The target is an acetyltransferase from Actinomycetes: MADELSGIRILRRRLEEMDAVMLYRLLWMRSRVFNGEQHATDDDLDGRDLEPSSSLMWAQRDGLPIASLRLLDEDGTTVIGRLVTEPEYRGRGIAGALLRDVLDVTEGPLVLHAQAHLADWYARFGFIVDGPEFMEAGIPHVPMRMTR

The starting antibody Fv, with its heavy chain (HC) and light chain (LC) each numbered sequentially: VH: EVQLQESGPSLVKPSQTLSLTCSVTGDSVTDNLWSWIRKFPGNKLEYMGYIVYLGNTGYHPSLKSRISITRDTSKNQYYLQLNSVTTEDTATYYCARNILDYWGQGTSVTVSS VL: DIVLTQSPATLSVTPGDSVSLSCRASQSVSSLLHWYQQKSHESPRLLIKYASTLESGIPSRFSGSGSGTDFTLSINSVETEDFGMYFCQQNYLPPRTFGGGTKLEIK

The predicted pose of the binder on its target:
Amino acid sequence: MADELSGIRILRRRLEEMDAVMLYRLLWMRSRVFNGEQHATDDDLDGRDLEPSSSLMWAQRDGLPIASLRLLDEDGTTVIGRLVTEPEYRGRGIAGALLRDVLDVTEGPLVLHAQAHLADWYARFGFIVDGPEFMEAGIPHVPMRMTR
Amino acid sequence: EVQLQESGPSLVKPSQTLSLTCSVTGDSVTDNLWSWIRKFPGNKLEYMGYIVYLGNTGYHPSLKSRISITRDTSKNQYYLQLNSVTTEDTATYYCARNILDYWGQGTSVTVSS
Amino acid sequence: DIVLTQSPATLSVTPGDSVSLSCRASQSVSSLLHWYQQKSHESPRLLIKYASTLESGIPSRFSGSGSGTDFTLSINSVETEDFGMYFCQQNYLPPRTFGGGTKLEIK
Repeated sequence: MADELSGIRILRRRLEEMDAVMLYRLLWMRSRVFNGEQHATDDDLDGRDLEPSSSLMWAQRDGLPIASLRLLDEDGTTVIGRLVTEPEYRGRGIAGALLRDVLDVTEGPLVLHAQAHLADWYARFGFIVDGPEFMEAGIPHVPMRMTR
Repeated sequence: EVQLQESGPSLVKPSQTLSLTCSVTGDSVTDNLWSWIRKFPGNKLEYMGYIVYLGNTGYHPSLKSRISITRDTSKNQYYLQLNSVTTEDTATYYCARNILDYWGQGTSVTVSS
Repeated sequence: DIVLTQSPATLSVTPGDSVSLSCRASQSVSSLLHWYQQKSHESPRLLIKYASTLESGIPSRFSGSGSGTDFTLSINSVETEDFGMYFCQQNYLPPRTFGGGTKLEIK
């Protein structure tokens, strides 16, 4: 666990605070995984990265991003989205480390749309299914919430 | 390898509190989702509850007034307390992880005067 | 509570037969339905996760299908070690619930 996270830094920035090249790399990774690998039918860039409350949280190794997620605020509720990990870095606990950091640095309720097959993984952190299954970008999802 | 082991009394008197320990090796009780399940005579399974990362718990509604699940991260253990037991609580009790991919061996508990 | 109804309650078969066990949910549980086997004097064992994904180490004669409310566990060519209890379990909505079980026994 600790050895698999060796050499990995986790950072969080609002878009206006971020180096332009790093922002490009983060969005490129997100697009490659969602649109390229998973064949999501919606554009990854939905305009919401520009919201004032928007920030990206990511893990990097040797200055290159390997996993990321997006945080938004909706009326005091943290919205987690766009969780991706580069394929060669999966299974090392990196996405879990990102999610734990979100829980440690935010307060109040959290929501997300989980791909249905990942709902049990989010449940490990205390998320509970909060509504019926739906299709998003051609992939089955369930809404999940944690009230703390 | 992840291993879970239940321990506690095999006989408890009615109205007392049943206290069980699950000892975990190969994983941390601060990670993942840790559950208690029981099997009644007649092969009926009941999911009793769980504890997760922040220490949050979820309990079966029928048990919510009597059940407590806690943990001790320094010992890497988590616990079941079930108050005010009756003979209907006689069962084999299991601890388990996540989607119940690892189970303990189970411990048989009889509630009898 | 989401009720899982397993049928048949008992299934008597000869080794070599192929069988199907049913689990029906009182409302949709998406694909968050898991199957477990429990042999006499053993703890339950995860067989199939997320309705259709075979757990590592489980023989390929086991398979699962279904989504929503109707789920099936299939065993192609039952072996003598397969006799025992089979349970389905849903993680979709609290409380997490089990089916009543199907006993697979030798004819």

All structures and binding changes here are computed predictions, unconfirmed by measurement.

Problem: Relative to the starting design, would HC Asn98Ile be expected to raise or lower binding?

Solution: Most likely lower it, and by a lot. HC Asn98, in CDR-H3, rests against target Arg124, but with isoleucine there the complex cannot be modelled reliably. A branched, nonpolar side chain may be a poor neighbour for the charged arginine. The starting design remains the working design.

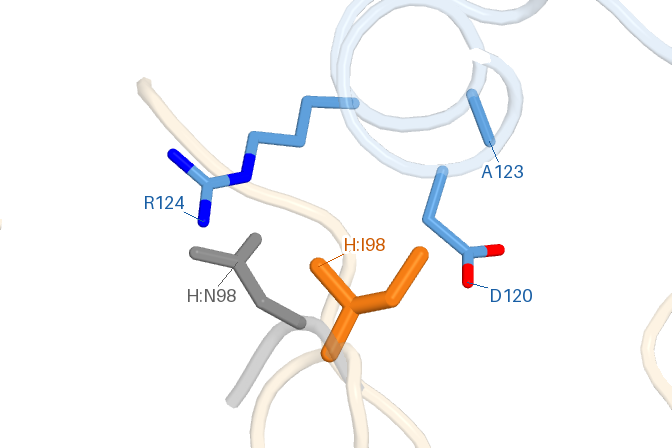
HC Asn98Ile near target Asp120, Ala123 and Arg124, with the old side chain gray, the new one orange and target residues blue. The close-ups each come from a single predicted structure, whose polar contacts are dashed; some don't hold up in repeat predictions, and the text doesn't count them.

Problem: What do HC Asn32Ala and HC Asn56Asp together do to affinity?

Solution: They lower predicted affinity sharply. HC Asn32, in CDR-H1, hydrogen-bonds to target Arg124, which an alanine side chain cannot do. HC Asn56, in CDR-H2, has no lasting contact to lose, but aspartate adds a charge. The variant has no dependable binding geometry, and neither replacement can be blamed individually. Both are dropped.

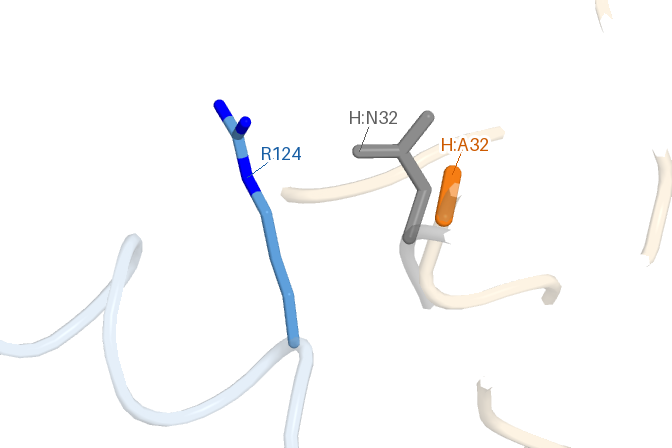
HC Asn32Ala, overlaid on the earlier design's pose, with target Arg124.

Problem: Does HC Asn56Gln hurt binding?

Solution: No, it is predicted to help. The longer glutamine just grazes target Phe125, Met146 and Arg148. Nearby, HC Tyr53 gains a backbone-to-backbone hydrogen bond with target Arg124 and contact with Phe125, while HC Leu54 meets target Leu103. The benefit may come from better seating of CDR-H2 as a whole. Gln56 joins the working design.

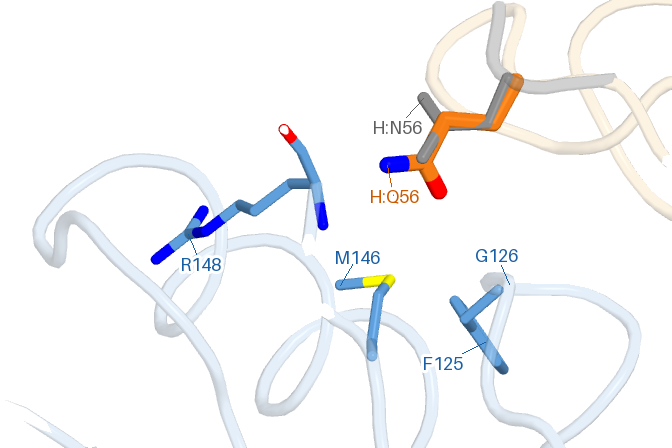
HC Asn56Gln with target Phe125, Gly126, Met146 and Arg148.

Problem: Is HC Gly58Tyr likely to be harmful to binding?

Solution: No, it is predicted to be beneficial. Neither residue holds a steady target contact at this CDR-H2 position, and the only gain is LC Ser30 settling against target Glu133. Replacing a flexible glycine might steady the loop, but the contacts do not explain the result. Tyr58 is carried forward.

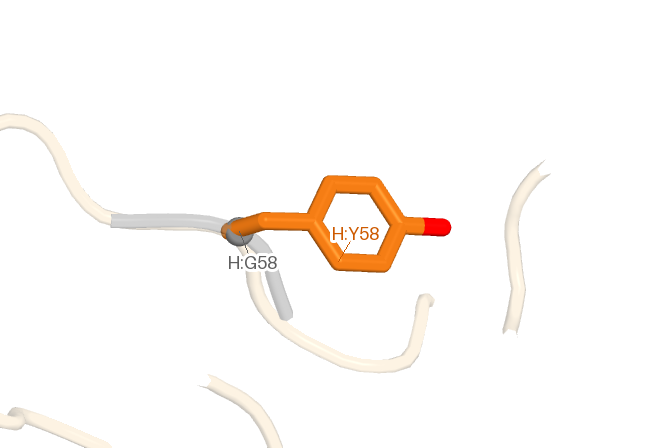
HC Gly58Tyr, with no target residue close enough to be drawn.

Problem: How does HC Tyr53Trp, combined with LC Ser30His, look for binding?

Solution: Very poor; predicted binding deteriorates greatly. Tryptophan keeps tyrosine's contacts with target Arg100, Leu103, Arg124 and Phe125. Histidine, in CDR-L1, touches target Pro132 and Glu133 but lacks serine's hydrogen bond to Glu133. Despite some gains elsewhere, LC Leu32, Tyr92 and Leu93 each lose a contact. The light chain may be unsettled, though this trial cannot separate the replacements. Neither is kept.

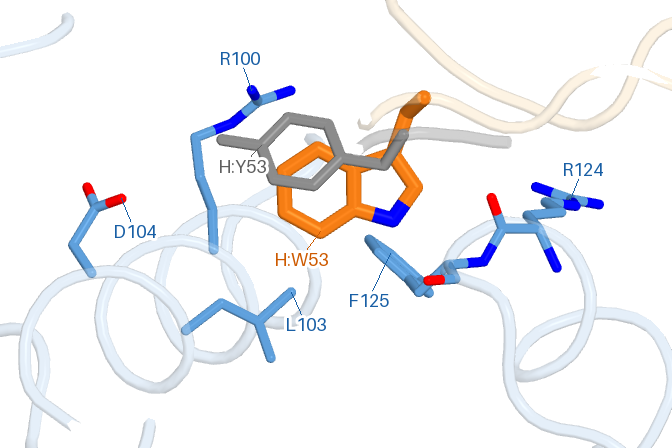
HC Tyr53Trp with target Arg100, Leu103, Asp104, Arg124 and Phe125.

Problem: Is it true that HC Leu54Pro would leave binding unaffected?

Solution: No, predicted binding drops. Leucine lies against target Leu103 and Met146, a hydrophobic patch that proline leaves. HC Val52 loses target Gly126, and HC Tyr53 loses Phe125 and its backbone bond to Arg124. Proline probably distorts CDR-H2, at a cost that new polar contacts with target Arg100 and Asp104 do not repay. Leu54 stays.

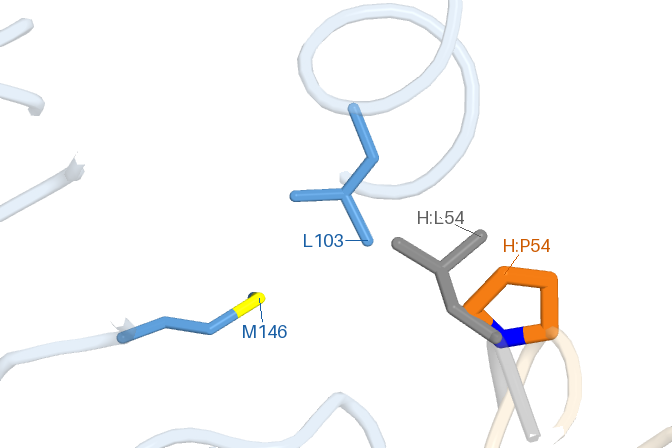
HC Leu54Pro with target Leu103 and Met146.

Problem: Would HC Asn98Gln with LC His34Leu be expected to raise or lower binding?

Solution: Lower it, most likely. In the working design, HC Asn98 both touches and hydrogen-bonds to target Arg124; glutamine bonds to the backbone of target Asp120 instead. LC His34, in CDR-L1, hydrogen-bonds to Asp120, whereas leucine makes no lasting contact. Either lost interaction could matter, and both replacements are set aside.

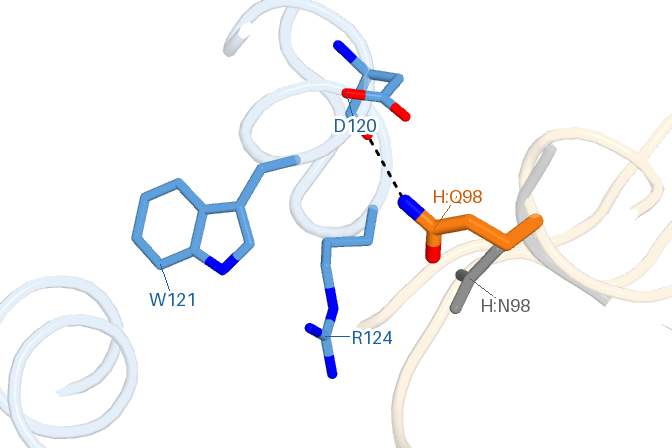
HC Asn98Gln with target Asp120, Trp121 and Arg124.

Problem: What does LC Tyr50Phe do to affinity?

Solution: Nothing meaningful; predicted affinity holds steady. The CDR-L2 tyrosine leans on target Asp120, and phenylalanine does the same while also touching His117. The hydroxyl therefore seems dispensable. With no clear gain, the working design keeps Tyr50.

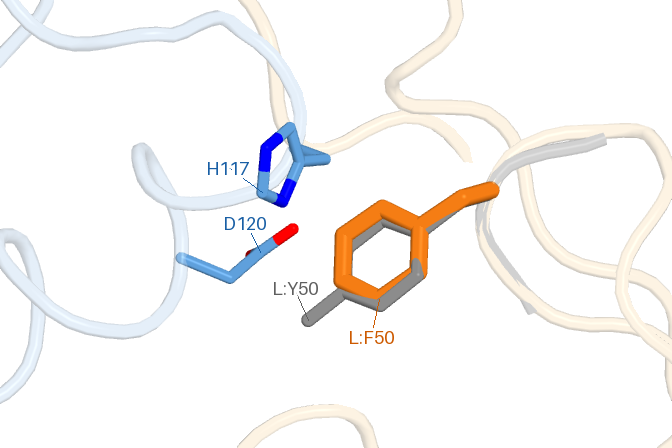
LC Tyr50Phe with target His117 and Asp120.

Problem: Does HC Tyr53Val hurt binding?

Solution: No, predicted binding is essentially unchanged. Valine gives up target Arg100 and Leu103 but keeps Phe125 and the backbone bond to Arg124. HC Leu54 loses target Met146, while HC Thr30 and Asp31 engage Arg100 and HC Tyr58 reaches Gly126. These gains may offset the losses, and the aromatic ring appears optional. Tyr53 nevertheless stays.

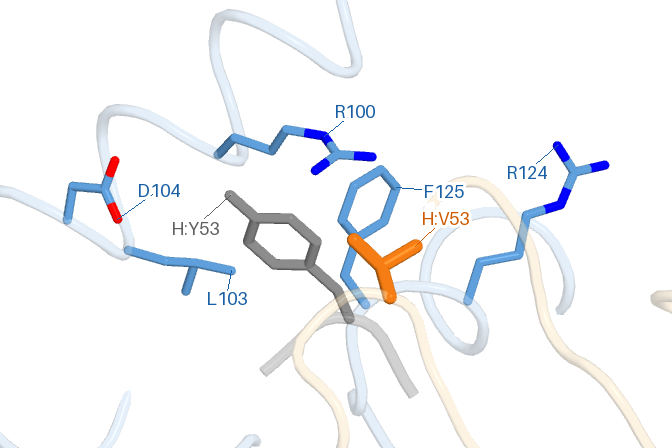
HC Tyr53Val with target Arg100, Leu103, Asp104, Arg124 and Phe125.

Problem: Is HC Asp31Ser likely to be harmful?

Solution: Yes, it is predicted to weaken binding. The CDR-H1 aspartate only brushes target Arg100 in the working design, but opposite charges can attract without close contact. Serine makes a backbone hydrogen bond to target Arg124, and HC Asn32 moves against that arginine, while HC Asn98 loses its hydrogen bond to it. The missing charge or this rearrangement could be responsible. Asp31 is retained.

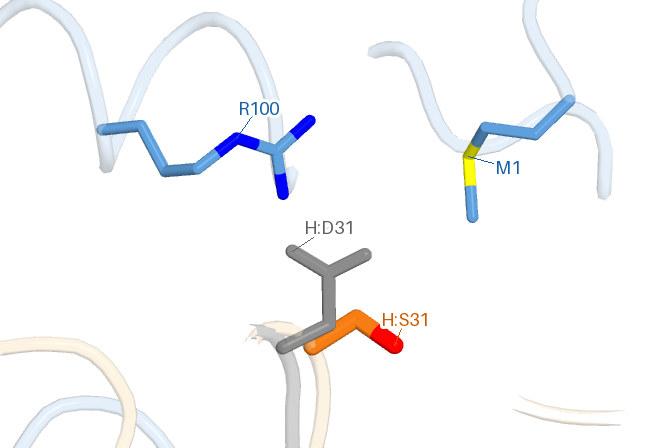
HC Asp31Ser with target Met1 and Arg100.

Problem: How does LC Ser30Met look for binding?

Solution: Poor; predicted binding declines. Methionine spreads across target Ala116, Glu133 and Val142 but cannot reproduce serine's hydrogen bond to Glu133. The earlier histidine variant lacked that bond too, suggesting that a small polar partner suits this glutamate better than extra bulk. Ser30 stays.

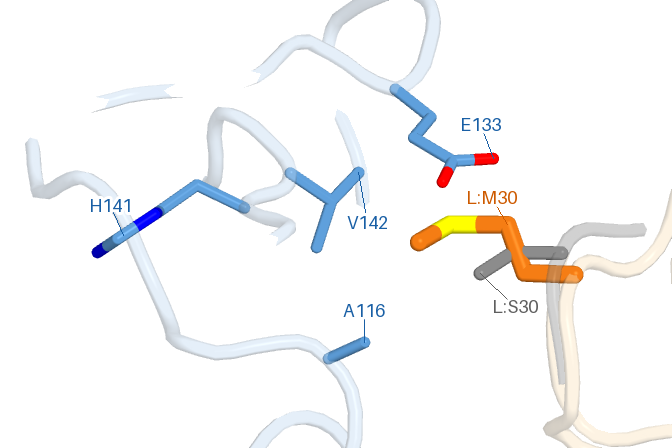
LC Ser30Met with target Ala116, Glu133, His141 and Val142.

Problem: Is it true that LC Tyr50Lys with LC Asn91Ser would leave binding unaffected?

Solution: No, predicted binding rises. Where tyrosine leaned on target Asp120, lysine lies along His117 and hydrogen-bonds to its backbone. Serine, in CDR-L3, keeps asparagine's hydrogen bond to Asp120 with less bulk, though LC Tyr92 loses its bond to the backbone of target Glu133. A positive charge near Asp120 may help, but the credit belongs to the pair. Both enter the working design.

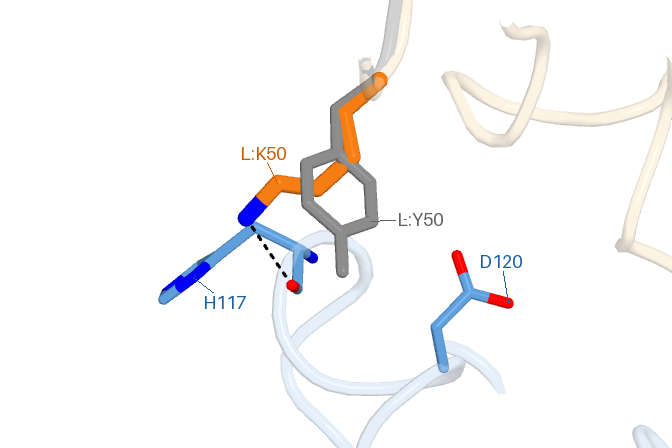
LC Tyr50Lys with target His117 and Asp120.

Problem: Would HC Val52Thr be expected to raise or lower binding?

Solution: Lower it steeply, most likely. This CDR-H2 valine nestles against target Arg124, Phe125 and Gly126, and with threonine no trustworthy pose emerges. The two residues have nearly the same shape, so the likely trouble is a hydroxyl buried where a methyl group fitted. Val52 is kept.

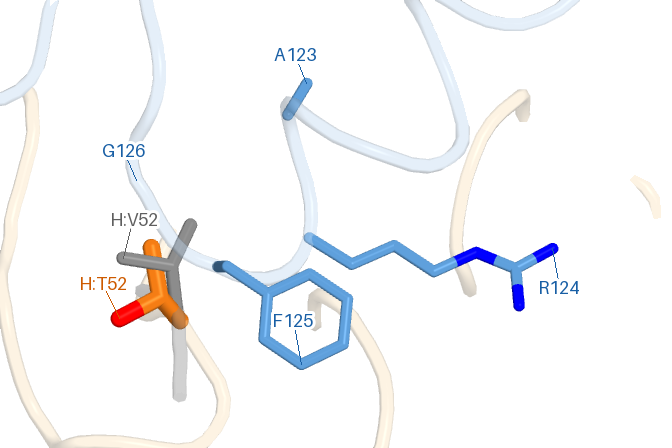
HC Val52Thr, overlaid on the earlier design's pose, with target Ala123, Arg124, Phe125 and Gly126.

Problem: What does LC Tyr92Arg do to affinity?

Solution: It greatly lowers predicted affinity. The CDR-L3 tyrosine covers target Val129 and hydrogen-bonds to the backbone of Gly131. Arginine could in principle pair with nearby target Glu133, but the model finds no convincing placement for the complex. A flexible, charged chain probably cannot stand in for the ring on this loop. Tyr92 stays.

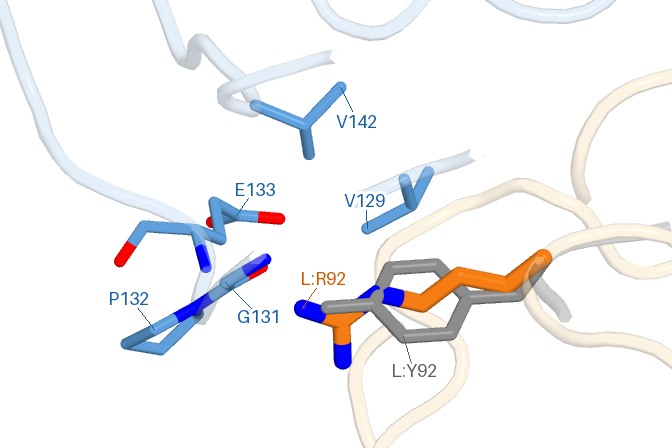
LC Tyr92Arg, overlaid on the earlier design's pose, with target Val129, Gly131, Pro132, Glu133 and Val142.

Problem: Does HC Asn32Asp hurt binding?

Solution: No, predicted binding is about the same. The hydrogen bond to target Arg124 becomes a salt bridge, and new hydrogen bonds appear elsewhere. However, HC Asn98 lets go of Arg124 and LC Tyr92 loses its bond to target Gly131, so the changes seem to cancel. Asn32 remains.

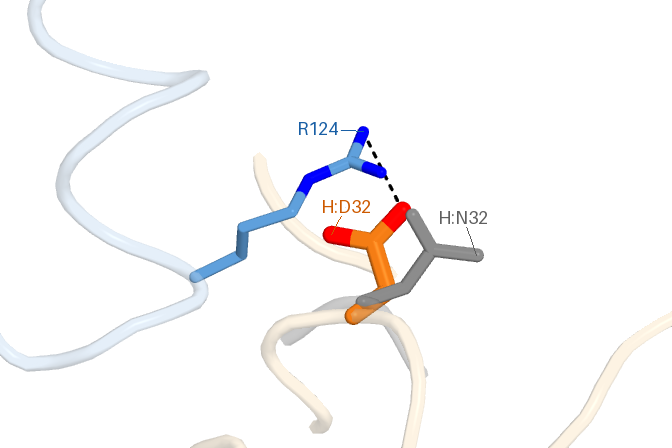
HC Asn32Asp with target Arg124.

The best design carries HC Asn56Gln, HC Gly58Tyr, LC Tyr50Lys and LC Asn91Ser, and is predicted to bind far better than the start: VH: EVQLQESGPSLVKPSQTLSLTCSVTGDSVTDNLWSWIRKFPGNKLEYMGYIVYLGQTYYHPSLKSRISITRDTSKNQYYLQLNSVTTEDTATYYCARNILDYWGQGTSVTVSS VL: DIVLTQSPATLSVTPGDSVSLSCRASQSVSSLLHWYQQKSHESPRLLIKKASTLESGIPSRFSGSGSGTDFTLSINSVETEDFGMYFCQQSYLPPRTFGGGTKLEIK

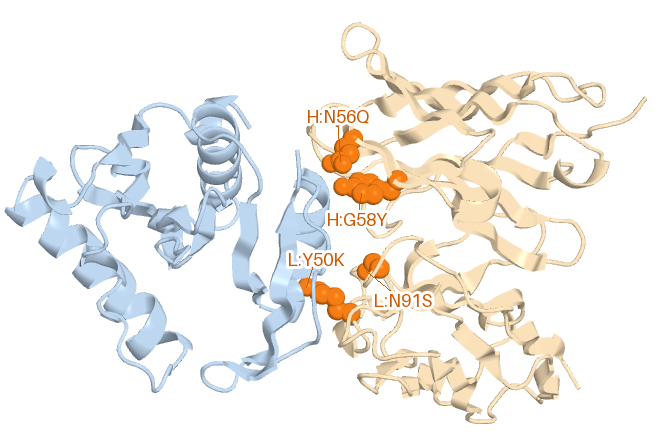
The whole final complex, with the target pale blue, the binder pale orange and side chains that differ from the start as orange spheres.

The predictions favor a binder that surrounds two helical target residues, Asp120 and Arg124, with polar partners. In the confidently modelled final complex, LC His34 and Ser91 hydrogen-bond to Asp120, LC Arg96 forms a salt bridge with it, and LC Lys50 bonds to the backbone of nearby target His117. Arg124 is held by HC Asn32 and Asn98, with aspartate an equal alternative at position 32.

Beside this polar centre, the predictions favor nonpolar side chains: valine at HC 52 against target Arg124 through Gly126, and leucine at HC 54 against Leu103 and Met146. HC 53 accepts tyrosine or valine. Glutamine is preferred at HC 56 and tyrosine at HC 58, which in the final model bonds to the backbone of target Gly126 and touches Ile128. At the edges, the preferences are aspartate at HC 31 near target Arg100, tyrosine at LC 92 over Val129, and serine at LC 30 for Glu133.

The predictions argue against a hydroxyl at HC 52, proline at HC 54, isoleucine at HC 98, arginine at LC 92, and bulk that costs LC 30 its hydrogen bond. A new contact or salt bridge is no assurance of better predicted binding, because neighbouring residues may give up as much as it adds.